The binder covered a surface of a SnoaL-like protein from Actinomycetota where strands and helices met an arginine-bearing loop. Aromatic and aliphatic side chains offered nonpolar contact there, with charged groups around them. All structures and binding outcomes described here were predicted by computation, and none was measured.

Target sequence: MGTGSLAVVDAWLNAVNRRDADALQRLTHTQVQIAGPRGNGIMDRAVLADWLARAGFSADQLRWFCGGDGSVVVEQDARWTEVSSNDELGRACIASRFVIRDGRVASYQRHDDGLRAALTAAGLSTDDEVLDRAHH

The starting design was an 88-residue minibinder: SAEEAFERHRRRAVEAYRRGGPEAEREVERMSKVYIPGDPGPPNEETLREVIRFIEGMPEEERPVREILLRVAREYLERYLEEERRRR

Backbone model:
């Protein structure tokens, strides 16, 4: 059910971009696996609202990859701002890896080292790219 | 790993500083402000102190960068501790 998983991730990432913490949490399991460069673990989804409040992260989604097991990888043009001043802190091309179960995000990992690392971790390759999301 | 993520951050920060120019210190500060609050996982006291230990381990040759990174990380730790007190 790859197209359903893509829609969930798309909505989740759009909620991040518009800072909609309520929508973000509704699209996430109450206990979610979060994995980042500095730490990982199963956490209450409320950590995502805290993250939105502190991090100033947003991104344009570039390339999409989908596996048959609910795995989704998105290559992103990411931007960070300082929340209090709205000053730009930086930009980077990164990737994010998701696992979708029961129509919600069960796992989220950001790969600041890029697309290849995210694809490898997901067990995917460039053959899994979705070239036209609107028809999937 | 946390160690690998810090090492990437450190190298990029040192490279930015060594490129020089009037904004080198501000660029390093901005990079640290992306790195420290960065992941959606909880920025807990243990994690922030671990990052501070990584920064404190930087060699003396990198002292100007170490000082910037340390200042930013300590500010985030202080904010975290203040927020924890307020939640009670």

In the starting model, the end of the binder's second helix and the following loop lay across target Pro37, Arg38 and Arg54, held largely by backbone hydrogen bonds. Binder Pro40 rested against target Ile34, Trp51 and Tyr108, while binder Arg30, Lys33 and Val34 met target Leu89. Each variant was built on and compared with the best design so far, called the reference. Residues below belong to the binder unless assigned to the target.

## Variant 1: p.Leu48Lys

The mutation p.Leu48Lys was made to the binder, and the predicted outcome was a decline in binding. Leu48, in the third helix, had no stable contact with the target, yet the lysine variant could not be placed with confidence. The leucine may have supported the binder's own fold in a way that a charged side chain could not. The starting design remained the reference.

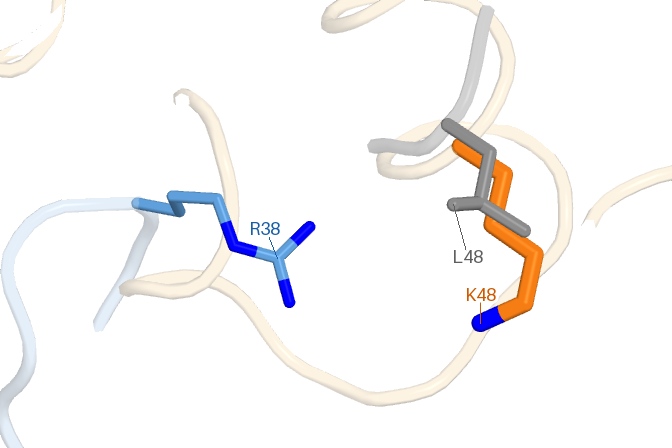
Close-up of p.Leu48Lys overlaid on the earlier pose near target Arg38, with the old side chain gray, the new one orange and target residues blue. Only one of the repeated predictions is pictured each time, with dashes for its possible hydrogen bonds; only those that persist from model to model count as bonds in the text.

## Variant 2: p.Pro43Leu + p.Thr47Ser

Binding was examined for p.Pro43Leu + p.Thr47Ser, and the computed result was a gain over the reference. In the loop, Leu43 lay against target Arg54 as the proline had. In the third helix, Ser47 only grazed target Arg38, where threonine had packed, and the Gly38 backbone lost its hydrogen bond to target Arg110. Leucine may have fitted the arginine's aliphatic stem better, but the two effects were not separated. Both mutations were carried forward.

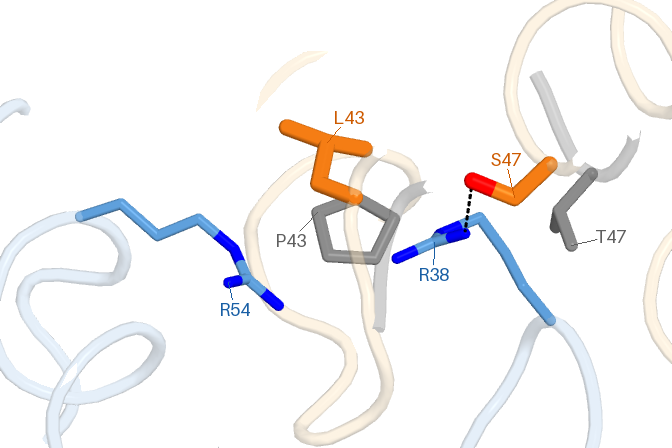
Close-up of p.Pro43Leu + p.Thr47Ser with target Arg38 and Arg54.

## Variant 3: p.Lys33Ala + p.Tyr35Ile + p.Ile36Leu + p.Pro42Arg

For predicted binding, p.Lys33Ala + p.Tyr35Ile + p.Ile36Leu + p.Pro42Arg was detrimental. Lys33 had formed a salt bridge with target Glu82, Tyr35 had covered target Pro37 and Arg38, and the backbones of Ile36 and Pro42 had bonded to target Arg38. The binder adopted a different pose in which none of the replacements kept a stable contact. No single mutation could be blamed, and all were discarded.

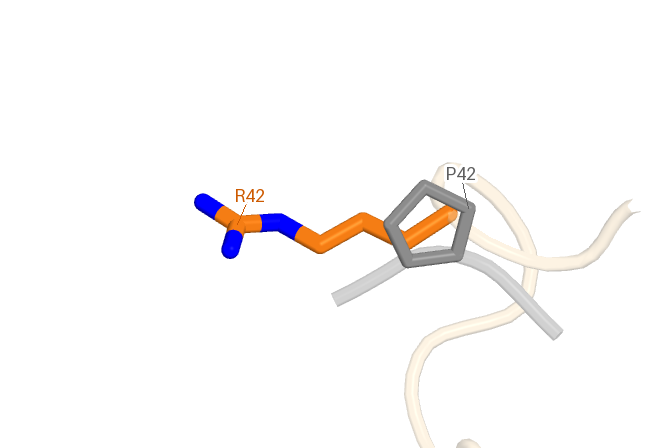
Close-up of p.Pro42Arg with the old binder overlaid on the new pose and no target residue near enough to draw.

## Variant 4: p.Ala2Trp + p.Ile36Arg

With p.Ala2Trp + p.Ile36Arg, the binder's modelled hold on the target became much looser, and no reliable pose emerged. Ala2, in the first helix, had only brushed target Arg38 and Gly39, while Ile36 had bonded to target Arg38 through its backbone. A positive charge near the target's arginines may have been repelled, or the tryptophan may have crowded the target's loop. The reference was kept.

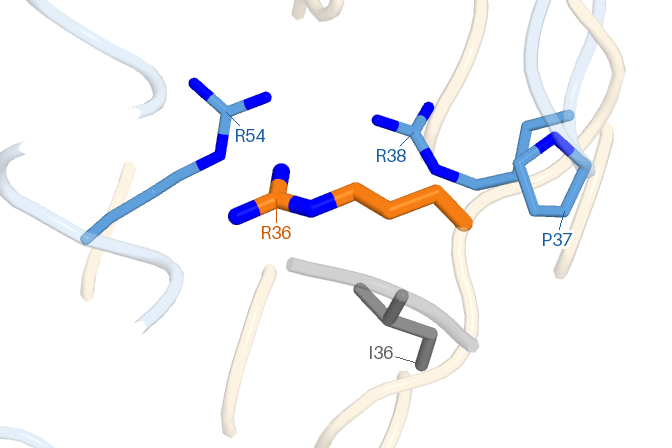
Close-up of p.Ile36Arg overlaid on the earlier pose, with target Pro37, Arg38 and Arg54.

## Variant 5: p.Pro40Asp + p.Leu43Val

The p.Pro40Asp + p.Leu43Val variant showed greatly reduced predicted binding, and its placement was uncertain. Pro40 had nestled among target Ile34, Gly36, Trp51 and Tyr108. Aspartate probably suited this largely nonpolar pocket poorly and would also have relaxed the loop, although shortening Leu43 beside target Arg54 could have contributed. Neither mutation was retained.

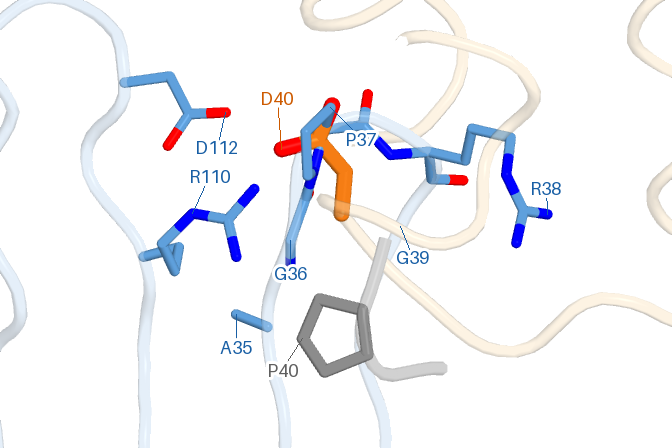
Close-up of p.Pro40Asp overlaid on the earlier pose, with target residues including Gly36, Arg38, Arg110 and Asp112.

## Variant 6: p.Pro42Asn

The single mutation p.Pro42Asn led to a decline in computed binding. Asn42 kept the backbone hydrogen bond to target Arg38, but leaned on that arginine instead of target Met43. Pro37 lost its hold on target Arg54, and Asp39 no longer packed against target Arg38. New salt bridges, from Glu83 to target Arg54 and from Arg87 to target Asp50, did not compensate. The proline ring had plausibly kept the loop in shape, and it stayed in the reference.

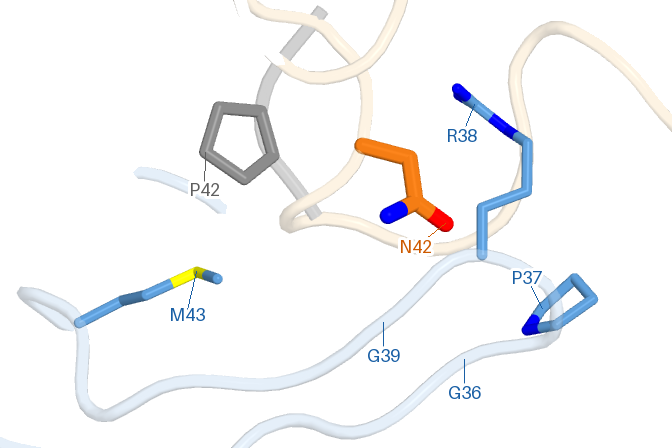
Close-up of p.Pro42Asn with target residues including Pro37, Arg38 and Met43.

## Variant 7: p.Ala5Gly + p.Arg30Thr + p.Pro40Phe + p.Pro42Val

Modelling of p.Ala5Gly + p.Arg30Thr + p.Pro40Phe + p.Pro42Val gave a large loss of binding relative to the reference, with no dependable pose. Ala5 had touched target Pro37 and Arg30 had touched target Leu89, while the prolines had met the pocket and target Met43. Both proline replacements were hydrophobic, so loop rigidity or size may have mattered beyond nonpolar character, though the other mutations confounded that reading. The set was dropped.

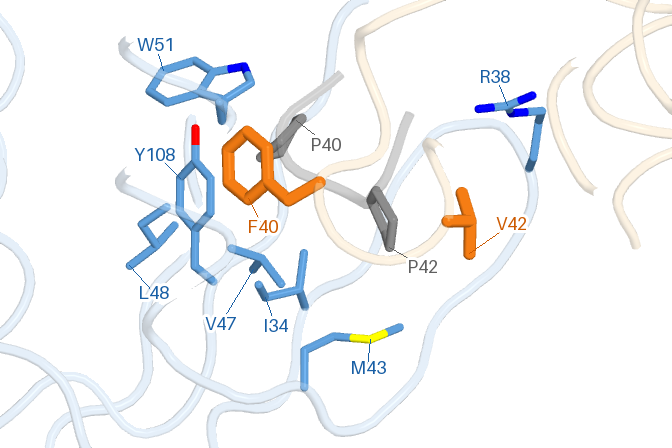
Close-up of p.Pro40Phe + p.Pro42Val with target residues including Ile34, Met43, Trp51 and Tyr108.

## Variant 8: p.Arg30Ser + p.Leu43Ile

As far as modelled binding went, p.Arg30Ser + p.Leu43Ile was unfavorable. Ser30 still touched target Leu89, and Ile43 still touched target Arg54. Gly38 regained its bond to target Arg110, but Tyr35 left target Pro37 and Pro42 lost its bond to target Arg38. The shorter serine or the β-branched isoleucine may have fitted less well, though the contacts did not settle this. The reference stood.

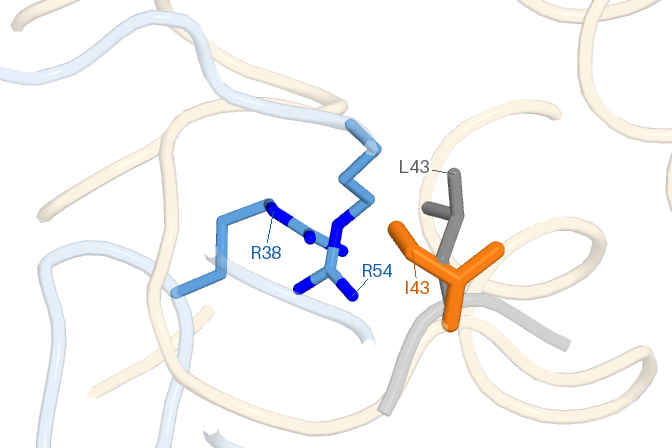
Close-up of p.Leu43Ile with target Arg38 and Arg54.

## Variant 9: p.Ala5Tyr + p.Tyr35Trp + p.Pro37Tyr + p.Asp39Trp

Under p.Ala5Tyr + p.Tyr35Trp + p.Pro37Tyr + p.Asp39Trp, the predicted hold was far looser, and the binder found no consistent position. Ala5, Tyr35 and Asp39 had fitted around target Pro37, with Asp39 also forming a salt bridge to target Arg38, and binder Pro37 had lain on target Arg54. Larger aromatic side chains probably overfilled this close approach. None was adopted.

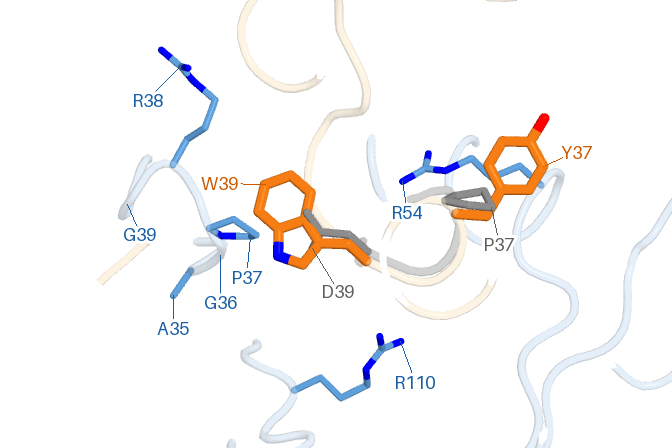
Close-up of p.Pro37Tyr + p.Asp39Trp with target residues including Pro37, Arg38, Arg54 and Arg110.

## Variant 10: p.Arg30Met + p.Lys33Arg

The p.Arg30Met + p.Lys33Arg variant showed reduced binding in the prediction. Both second-helix positions still packed against target Leu89, but Arg33 did not reproduce the lysine's salt bridge to target Glu82. That loss was a plausible cause, suggesting that geometry mattered as well as charge, although the methionine was not tested alone. The reference was unchanged.

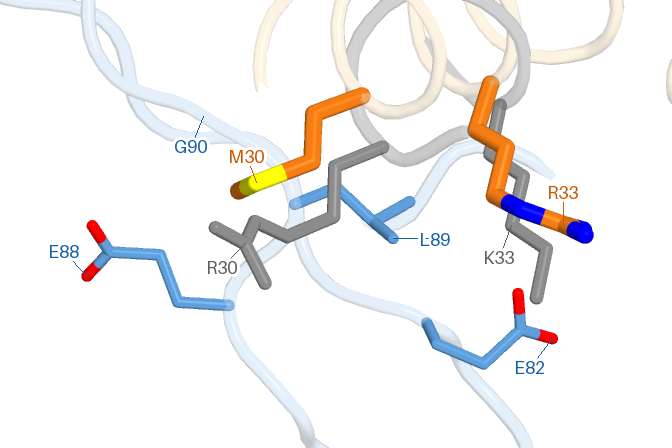
Close-up of p.Arg30Met + p.Lys33Arg with target Glu82, Glu88, Leu89 and Gly90.

## Variant 11: p.Leu69Met

The mutation p.Leu69Met was introduced, and the predicted outcome was an improvement in binding. Neither side chain at this fourth-helix position made stable contact with the target. Elsewhere, Ala2 reached target Arg38 and Pro40 reached target Arg110, while Tyr35 left target Pro37 and Pro42 lost its bond to target Arg38. These exchanges did not clearly explain the gain, which may have reflected repacking within the binder. This variant became the reference.

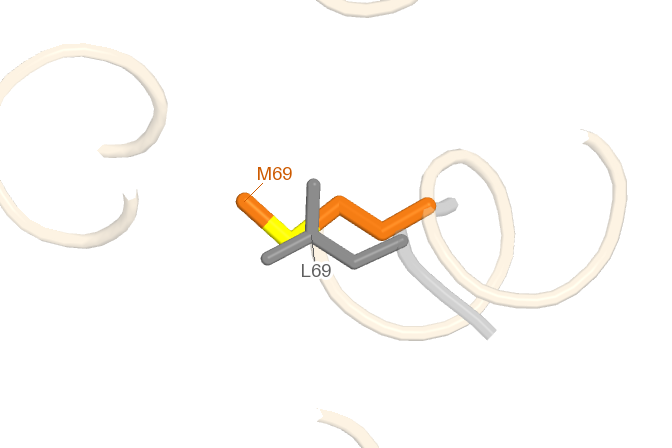
Close-up of p.Leu69Met, with no target residue near enough to draw.

## Variant 12: p.Ser1Lys + p.Arg30Val

For p.Ser1Lys + p.Arg30Val, the computed result was a loss of binding relative to the reference. Lys1 gave up the serine's glancing contact with target Pro37 and Arg38. Val30 still met target Leu89, but Val34 no longer did, and Ala2 and Ala5 disengaged. Gains at Tyr35, Gly41 and Pro42 did not offset this. Valine's shorter reach and weaker helix preference may have contributed, as may the added terminal charge. Both were set aside.

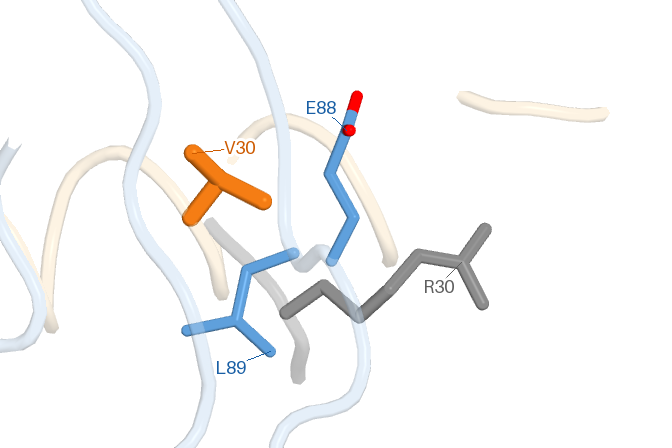
Close-up of p.Arg30Val with target Glu88 and Leu89.

## Variant 13: p.Gly41Ala + p.Leu43Phe

In terms of predicted binding, p.Gly41Ala + p.Leu43Phe was about neutral. Ala41 preserved the backbone bond to target Arg54, and Phe43 packed against that arginine as leucine had. Pro40 traded target Gly36 and Arg110 for target Leu48, and Val51 reached target Arg38. The loop appeared to tolerate this pair without benefit, so the reference was retained.

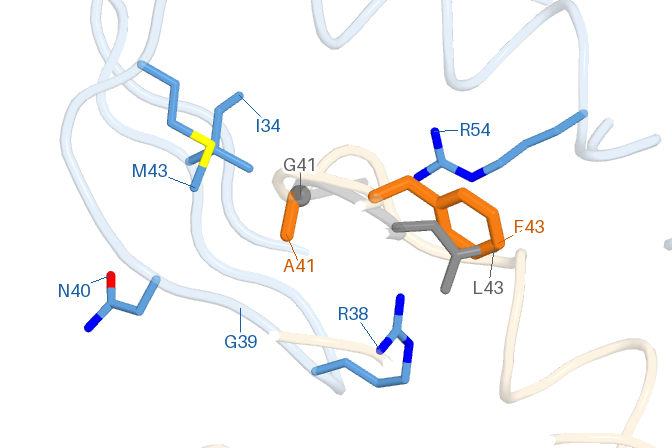
Close-up of p.Gly41Ala + p.Leu43Phe with target residues including Arg38, Met43 and Arg54.

## Variant 14: p.Arg30Met + p.Asp39Ile

With p.Arg30Met + p.Asp39Ile, the modelled hold became tighter. Met30 stayed on target Leu89. Ile39 gave up the aspartate's salt bridge to target Arg38, bonded to that residue backbone to backbone, and packed against target Ile34 and Trp51. The pose shifted, and the Gly38 backbone bond moved from target Trp51 to target Arg54. Burial of isoleucine against nonpolar surface was a plausible source of the gain, but it was not isolated. Both mutations entered the reference.

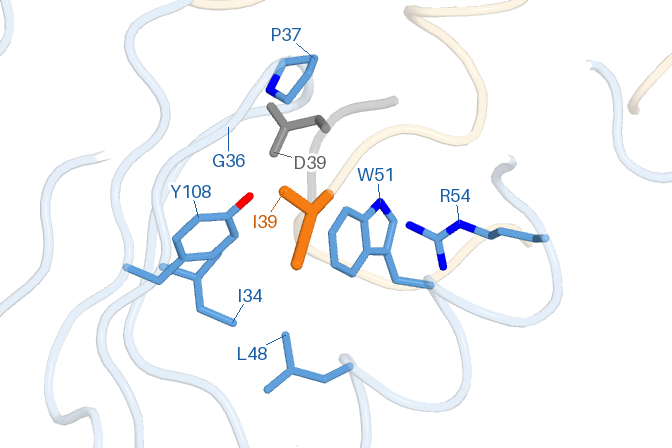
Close-up of p.Asp39Ile with target residues including Ile34, Trp51 and Tyr108.

## Variant 15: p.Met30Arg + p.Pro37Ala + p.Ile39Asp + p.Phe54Arg

The p.Met30Arg + p.Pro37Ala + p.Ile39Asp + p.Phe54Arg variant showed improved predicted binding. The pose shifted again, with Arg30 on target Leu89 and the restored Asp39 paired with target Arg38. Ala37 kept the backbone bond to target Arg54 but lost the proline's packing against that residue and target Ala55. Binder position 54, in the third helix, had no stable target contact before or after. Arg8 newly reached target Asp113, and Gly38 bonded to target Trp51 again.

Because two mutations were reversions, the advance over variant 11 lay with Ala37, binder Arg54 or both. All four were carried forward.

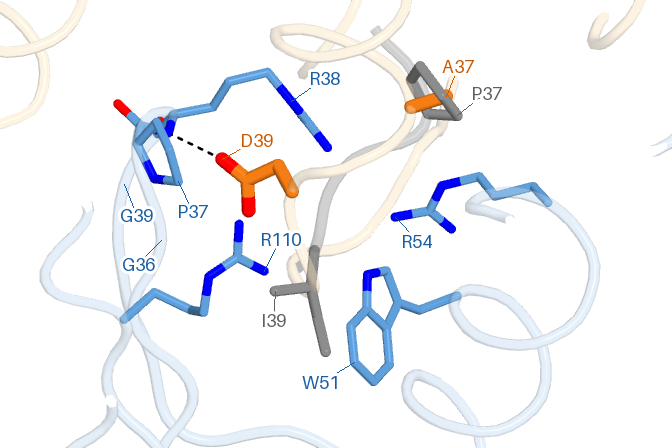
Close-up of p.Pro37Ala + p.Ile39Asp with target residues including Arg38, Trp51 and Arg54.

## Variant 16: p.Asp39Ser

The mutation p.Asp39Ser was made alone, and the computed outcome was an improvement in binding. Ser39 kept the packing against target Pro37 and Arg38 and the backbone bond to target Arg54. The aspartate's salt bridge and side-chain hydrogen bond to target Arg38 disappeared, as did bonds from Gly41 and Ser47 to that residue. Lost contacts could not explain a gain, but a small neutral side chain may have been easier to bury beside the pocket than a carboxylate. The mutation was kept.

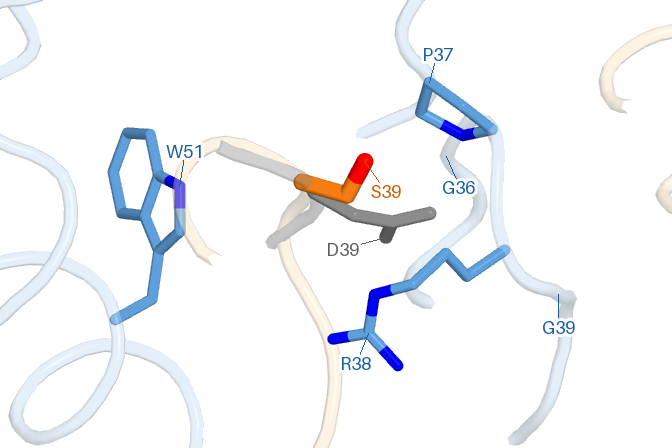
Close-up of p.Asp39Ser with target Gly36, Pro37, Arg38, Gly39 and Trp51.

## The final design and the target's preferences

Variant 16 was the best design overall, with a confidently modelled interface and far better predicted binding than the start. It carried p.Pro37Ala + p.Asp39Ser + p.Pro43Leu + p.Thr47Ser + p.Phe54Arg + p.Leu69Met.

Final sequence: SAEEAFERHRRRAVEAYRRGGPEAEREVERMSKVYIAGSPGPLNEESLREVIRRIEGMPEEERPVREIMLRVAREYLERYLEEERRRR

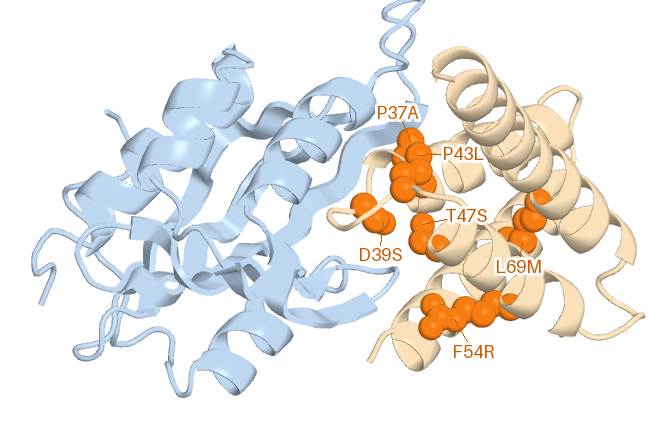
The final complex, with the target pale blue, the binder pale orange and side chains that differ from the start as orange spheres.

The predictions favored a compact helix end and loop, spanning binder positions 36 to 42, whose backbone bonded to target Arg38, Trp51 and Arg54. Proline was preferred at 40, in the pocket of target Ile34, Trp51 and Tyr108, and at 42, beside target Met43, although only the latter was tested alone. Position 39 did not need a charge: serine outperformed aspartate, and isoleucine was accommodated in a shifted pose. Alanine sufficed at 37, and leucine or phenylalanine served at 43 against target Arg54.

Around this core, the favored designs kept a long side chain at 30 and valine at 34 on target Leu89, lysine at 33 for target Glu82, and tyrosine at 35 over target Pro37 and Arg38. The final model also paired Arg8 with target Asp113. Away from the interface, leucine was preferred to lysine at 48, and methionine to leucine at 69. On the less certain evidence of combined mutations, the predictions argued against crowding the target's Pro37–Arg38 loop with bulky aromatics, placing charge at 36 or 40, and using short or β-branched side chains at 30 or 43.